Q: The target is an AraC-type DNA-binding protein from Cyclonatronum, or possibly one domain of it: MKIIHIKNMVCPRCVEAVRQTLSGMQLKPDSVSLGKTVFSQPLQPEQLGTLEEKLKALGFELIRPEAADLPAQIRSAVIRYQQLLEEGKVNGLLSAFLGSKLHKNYSYLSEQFSRAGGQTITQYHEKLRTERAKELLELGQLSVGEIALTLGYSSSQHFSGRFREQTGYSPTAWREKGGPRKSLDAI

The starting binder is a nanobody: EVQLVESGGGLVQPGGSLRLSCAASGVTSDIRYTGWFRQAPGKGREFVATHLRINGIERTNYADSVKGRFTISRDNAGNSVYLQMNSLRAEDTAVYYCLFARSPLRRSDPEYSYWGQGTQVTVSS

Here is the predicted structure of the unmutated complex.
Amino acid sequence: MKIIHIKNMVCPRCVEAVRQTLSGMQLKPDSVSLGKTVFSQPLQPEQLGTLEEKLKALGFELIRPEAADLPAQIRSAVIRYQQLLEEGKVNGLLSAFLGSKLHKNYSYLSEQFSRAGGQTITQYHEKLRTERAKELLELGQLSVGEIALTLGYSSSQHFSGRFREQTGYSPTAWREKGGPRKSLDAI
Amino acid sequence: EVQLVESGGGLVQPGGSLRLSCAASGVTSDIRYTGWFRQAPGKGREFVATHLRINGIERTNYADSVKGRFTISRDNAGNSVYLQMNSLRAEDTAVYYCLFARSPLRRSDPEYSYWGQGTQVTVSS
Repeated sequence: MKIIHIKNMVCPRCVEAVRQTLSGMQLKPDSVSLGKTVFSQPLQPEQLGTLEEKLKALGFELIRPEAADLPAQIRSAVIRYQQLLEEGKVNGLLSAFLGSKLHKNYSYLSEQFSRAGGQTITQYHEKLRTERAKELLELGQLSVGEIALTLGYSSSQHFSGRFREQTGYSPTAWREKGGPRKSLDAI
Repeated sequence: EVQLVESGGGLVQPGGSLRLSCAASGVTSDIRYTGWFRQAPGKGREFVATHLRINGIERTNYADSVKGRFTISRDNAGNSVYLQMNSLRAEDTAVYYCLFARSPLRRSDPEYSYWGQGTQVTVSS
């Protein structure tokens, strides 16, 4: 099933405008409804480009199939950034890393991520760092201050506050008692 | 090739002091984490003292058994690390190894970490 998502297509007149645009391109959809158009076959890249331009002229925005995968690409890049930061291979900001890695400006990435998953990139990153912190606390090889610095926090106090906010435990209490871990798929 | 040379070990009476030095040559990576580990006969290698420096922020960490007696320091260039050992006890007897690592999380990975050959410290009356 080939589904094209169209932003700002929120009324019956919008549906008809899109239907007329498709007809003018000699495209026959299986259906046109609020926010989406379904085709029996995928559109060619050239047809998608033409449709995008025509929809933009009418105030609509085509959401391309690669944009639908973008939240997964963002999550993978955030994980990679954190790994590199912890290994001493990157010192720059997450936002700059994502922009370079994904070839898109950060404002766009932030908007798309929030829309798709209901959390910000910053919130996702904090959840990721919290799970990393749990692991490092349980291993017992680093002090709380060393963990904070290794994970990219500006201070032990900042780390401890965020950790308690996310888990309900101080880092010291976590080391003594343990608690539930979350998989990367659950955050 | 990175080489680490420890020095300053030896025989000392209880209550005495020693200063260990570890000099690195051939380092081509940013080293964030340095430290001293020790191994007594018949035991595993244990943490003694570490120094972490990231973005100008420094943290030291000490094993409970050495707090207040041992002090780790690192020169400004970062190519040498020192361990001042005061009030030495018989249980401090061990081979002491220095570690230079890009990350505290990759101490066992030879791409990211370098270990010295060890220097013997013996505390005996």

Where do they meet?

A: At two stretches of the target, Leu85 to Asn91 and roughly Leu136 to Ser154, each part helix and part loop. The binder's CDR1 reaches the first, CDR2 lies against the second, and CDR3 spans both. Numbering is sequential along each chain, with no antibody scheme. Every structure and binding effect here is computed, not measured.

Q: What does changing the binder's Arg32 to Asn and Asn55 to Leu do to affinity?

A: It sharply reduces predicted affinity. Arg32, in CDR1, hydrogen-bonds to the target's Leu85 backbone and Asn91 and rests against Gly88, while Asn55, in the binder's CDR2, has no lasting contact. The design has no reliable pose. Losing arginine's reach is a plausible cause, but the two substitutions cannot be separated here.

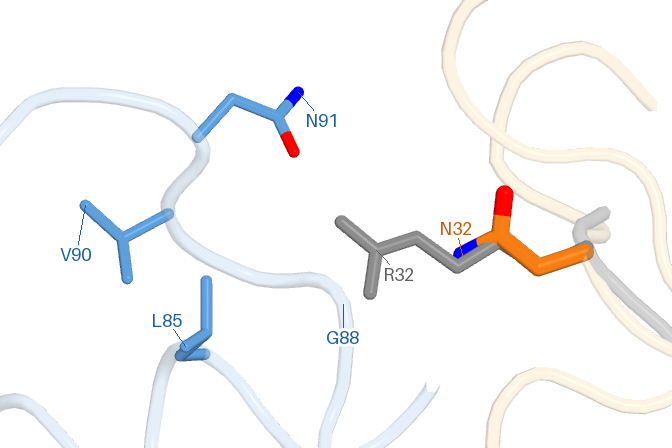
Arg32 to Asn, overlaid on the parent pose near target Leu85, Gly88 and Asn91, with the old side chain gray, the new one orange and target residues blue. Only one of the repeated predictions is pictured each time, with dashes for its possible hydrogen bonds; the discussion ignores those that don't recur across predictions.

Q: Is Arg32 to Glu with Ser103 to Ala bad news for binding?

A: Yes, predicted binding suffers badly, and no clear pose emerges. Ser103, in CDR3, hydrogen-bonds to the backbone of target Glu86 and touches Glu87. Alanine lacks its hydroxyl, and glutamate at binder position 32 brings negative charge toward that acidic stretch. Either could hurt.

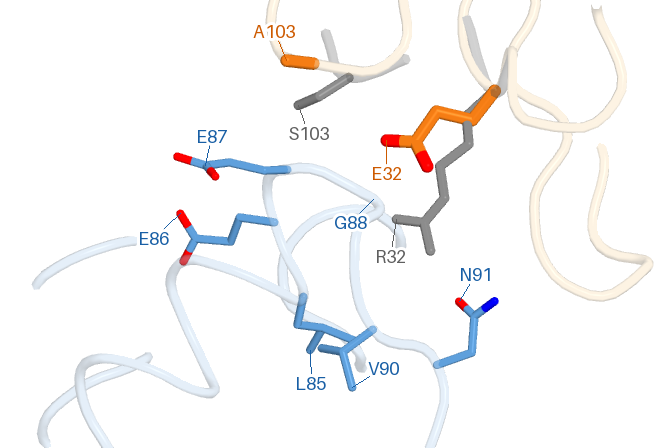
Arg32 to Glu and Ser103 to Ala, overlaid on the parent pose near target Leu85, Glu86, Glu87 and Asn91.

Q: Assuming the Ile54 to Leu design were built, would it beat the parent sequence?

A: Probably not; it is predicted to fall short. Ile54, in CDR2, sits against target Leu149, and with leucine the pose becomes uncertain. Both are hydrophobic and the same size, so where the side chain branches may matter.

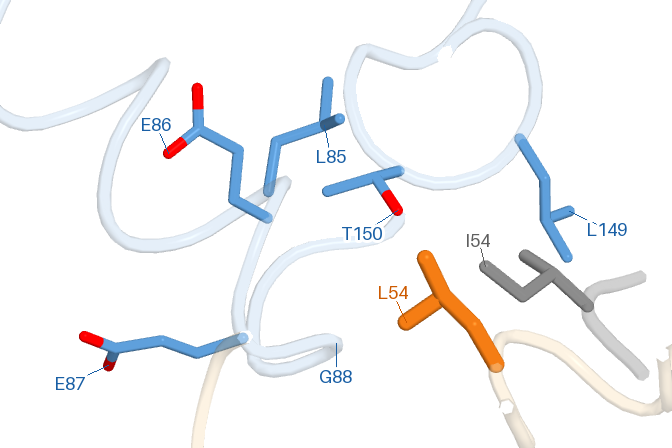
Ile54 to Leu, with target residues including Leu149 and Thr150.

Q: Does Arg32 to Gln alone give better affinity than the parent sequence has?

A: No, far poorer predicted affinity, with no dependable pose. Glutamine can donate hydrogen bonds but is shorter and uncharged, which suggests that engaging target Leu85 and Asn91 takes arginine's length or its charged tip.

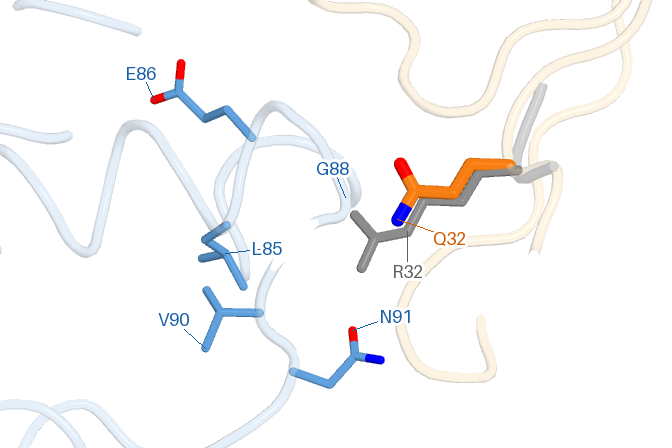
Arg32 to Gln, overlaid on the parent pose near target Leu85, Gly88 and Asn91.

Q: Where does Leu52 to Ala land relative to the parent sequence?

A: Far below it in the predictions. Leu52, in CDR2, lies against target Glu146 and Leu149. The alanine design finds no settled pose, probably because a methyl group cannot cover that surface.

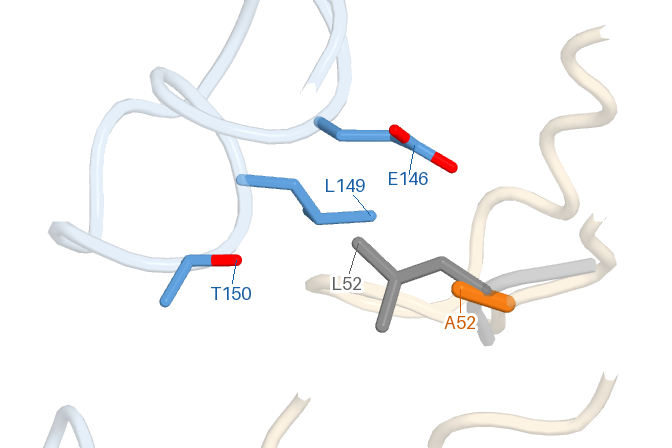
Leu52 to Ala, overlaid on the parent pose near target Glu146, Leu149 and Thr150.

Q: Suppose someone changed Tyr33 to His. Would that be an upgrade?

A: No, a large predicted downgrade. Tyr33, in CDR1, only grazes target Leu142 and Glu146, yet histidine leaves the pose unresolved. Such light contacts do not explain the loss.

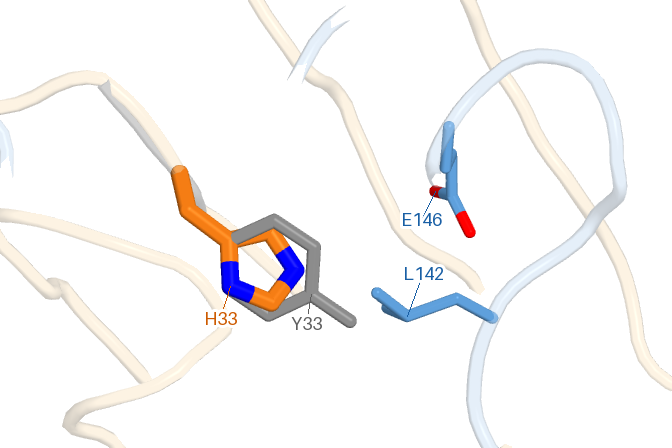
Tyr33 to His, overlaid on the parent pose near target Leu142 and Glu146.

Q: What do Leu105 to Ile and Arg106 to Phe together do to affinity?

A: They raise predicted affinity, and this design becomes the parent sequence. In CDR3, Leu105 touches target Glu86, Leu136 and Thr150, and binder Arg106 forms a salt bridge with target Glu87. After the change the pose shifts: Ile105 meets target Glu135 and Leu139, and Phe106 lies against target Gln141 and Leu142.

Binder Tyr33 gains a hydrogen bond to the target's Glu86 backbone and contact with Thr150. Binder Arg32 picks up target Glu87 but loses its bond to Asn91. Binder Arg59 leaves target Gly145, and framework Asn61 loses its bond to target Glu146. New hydrophobic packing may outweigh the lost polar contacts, though neither substitution can take the credit alone.

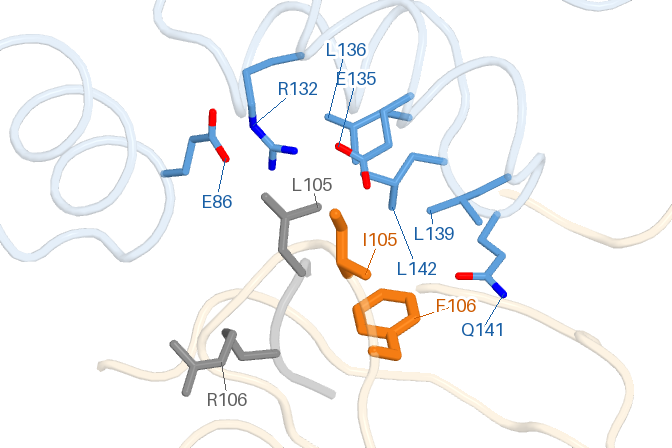
Leu105 to Ile and Arg106 to Phe, with target Glu135, Leu136, Leu139, Gln141 and Leu142.

Q: Is Arg32 to Asn with Ser108 to Tyr bad news?

A: Yes, modelled binding drops steeply, with no trustworthy pose. Arg32 holds the target's Leu85 backbone and touches Glu87 and Gly88, whereas Ser108, in CDR3, has no stable partner. The result fits a need for arginine, although the tyrosine may contribute.

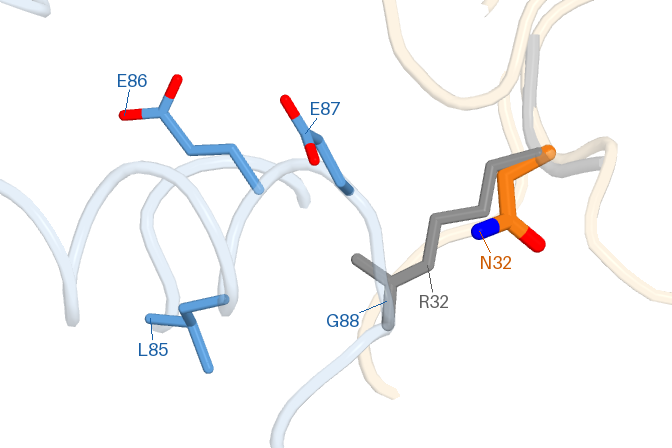
Arg32 to Asn, overlaid on the parent pose near target Leu85 through Gly88.

Q: If a design with Asn55 to Leu and Ser108 to Tyr were built, would it beat the parent sequence?

A: Probably not; it is expected to fall far short. Neither original residue holds the target steadily, and the design cannot be placed reliably, so the contacts offer no explanation.

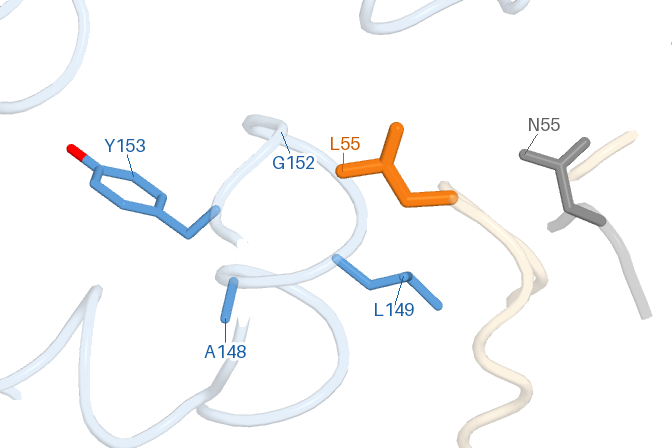
Asn55 to Leu, overlaid on the parent pose near target Ala148, Leu149, Gly152 and Tyr153.

Q: Does Arg32 to Phe with Arg102 to Gly give better affinity?

A: No, much poorer computed affinity, and no definite pose. Phenylalanine cannot reproduce Arg32's hydrogen bond to target Leu85. Binder Arg102 only brushes target Glu86 and Glu87, but glycine could loosen CDR3, and both substitutions remove positive charge near those acids.

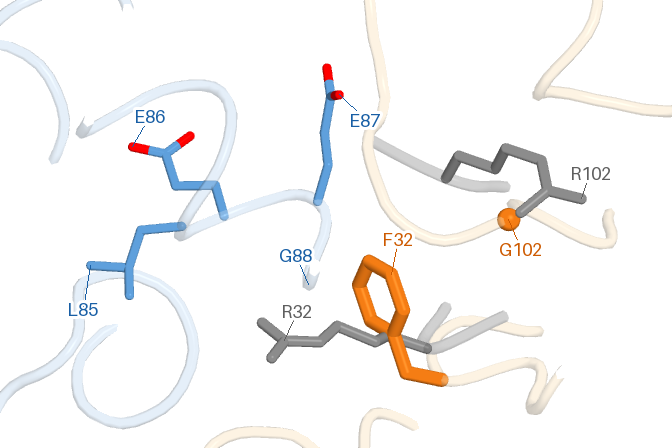
Arg32 to Phe and Arg102 to Gly, overlaid on the parent pose near target Leu85 through Gly88.

Q: Where does Leu52 to Ile with Ile105 to Leu land?

A: Far below the parent sequence in predicted binding, with its placement uncertain. Leu52 fits against target Glu146 and Leu149, and Ile105 against target Glu135 and Leu139. Both substitutions only move a branch, so shape seems to matter at one or both positions.

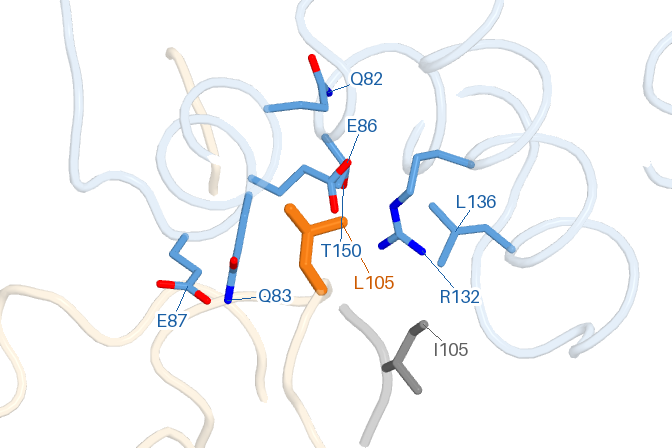
Ile105 to Leu, overlaid on the parent pose near target Glu86, Glu87, Leu136 and Thr150.

Q: Suppose Ser108 to Tyr went in alone. Would that be an upgrade?

A: No, a predicted downgrade. Like serine, the tyrosine finds no steady partner, and the pose shifts. Binder Arg102 gains contact with target Glu87 and Gly88, and binder Ser103 bonds to the target's Glu86 backbone. However, Tyr33 lets go of target Glu86 and Thr150, and Arg32 of target Glu87, apparently a poor exchange here.

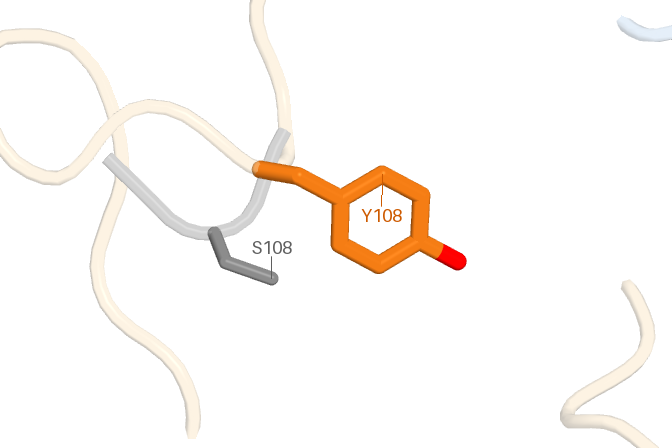
Ser108 to Tyr, with the parent binder overlaid on the new pose and no target residue near enough to draw.

Q: What does Asn55 to Leu with Arg59 to His do to affinity?

A: It raises predicted affinity, and both are carried forward. In CDR2, Arg59 touches target Glu146; histidine keeps that contact, adds target Gly145 and hydrogen-bonds to Ser143. Binder position 55, previously free, now skims target Asn91. As the pose shifts, Arg32 regains its bond to target Asn91 but leaves Glu87, binder Arg102 settles on target Glu87 and Gly88, and Tyr33 releases target Glu86 and Thr150. The compact ring may suit this end of the target helix, but its effect is not isolated.

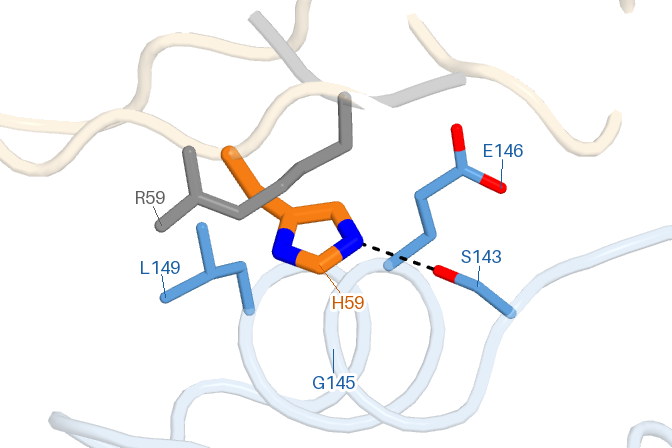
Arg59 to His, with target Ser143, Gly145, Glu146 and Leu149.

Q: Is Leu52 to Phe with Ile57 to Val bad news?

A: Yes, predicted binding suffers greatly. Phe52 keeps target Leu149 but trades Glu146 for Thr150, while the shorter Val57 loses isoleucine's hold on target Leu149. In CDR3, Ile105 gains target Glu87 and Arg107 bonds to the target's Gln141 backbone, but Pro104 loses target Thr150 and Tyr112 loses target Glu87. The pair probably spoils CDR2's fit around target Leu149.

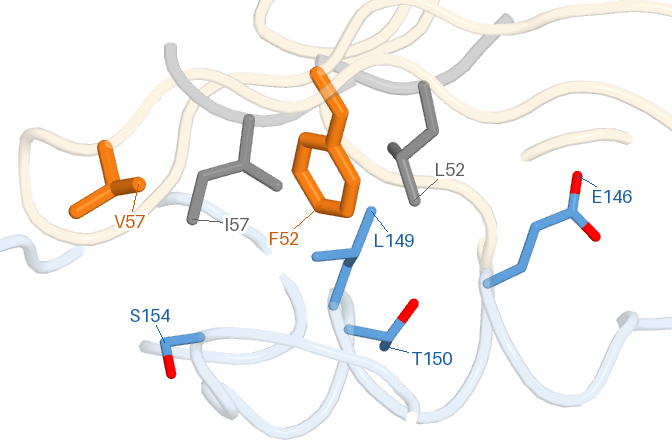
Leu52 to Phe and Ile57 to Val, with target Glu146, Leu149, Thr150 and Ser154.

Q: Assuming Ser108 to Tyr were built into the current parent sequence, would it come out ahead?

A: Most likely, yes; it is predicted to bind better and is kept. Where serine has no steady contact, tyrosine now rests on target Gln141. Binder Arg107 hydrogen-bonds to that residue's backbone, and Tyr33 to target Glu146. The same substitution hurts without Leu55 and His59, so their pose may be what brings the ring within reach. Leu55 and Tyr108 fare far worse with Arg59, which points to His59 as important to this combination.

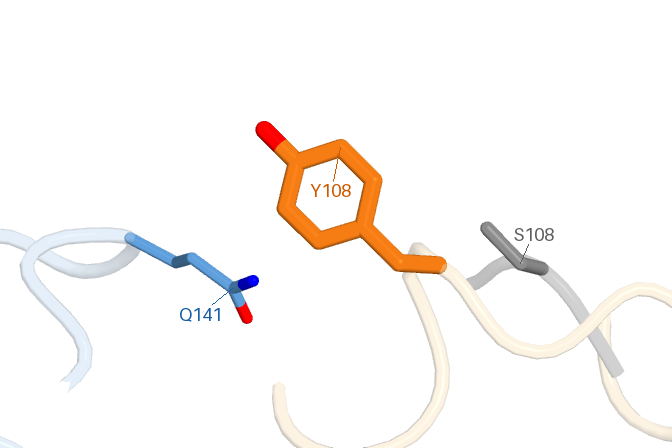
Ser108 to Tyr beside target Gln141, with the parent binder overlaid on the new pose.

Q: Which design is best overall?

A: The one combining Asn55 to Leu, Arg59 to His, Leu105 to Ile, Arg106 to Phe and Ser108 to Tyr. It has a confidently modelled interface and is predicted to bind far better than the start: EVQLVESGGGLVQPGGSLRLSCAASGVTSDIRYTGWFRQAPGKGREFVATHLRILGIEHTNYADSVKGRFTISRDNAGNSVYLQMNSLRAEDTAVYYCLFARSPIFRYDPEYSYWGQGTQVTVSS

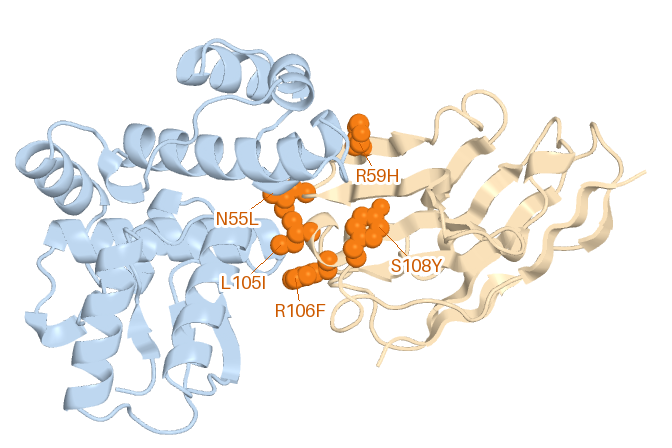
The whole final complex, target pale blue and binder pale orange, with side chains that differ from the start as orange spheres.

Q: So what does this target want from a binder?

A: The predictions favor arginine at binder position 32, which in the best design hydrogen-bonds to the target's Val90 backbone and Asn91. They favor Leu52, Ile54 and Ile57 as a closely fitted aliphatic cluster around target Leu149, with hydroxyl-bearing Tyr33 and Thr50 bonding to target Glu146.

They also favor His59 against target Ser143, accompanied by Leu55 at target Asn91, and in that setting an aromatic Tyr108 on target Gln141. Hydrophobic Ile105 and Phe106 are favored as a pair, though their partners vary with the pose, and both end up against target Glu87.

The predictions argue against replacing Arg32, putting histidine at 33, or resizing or rebranching the CDR2 cluster. They also argue against adding bulk at 108 without the accompanying substitutions in CDR2.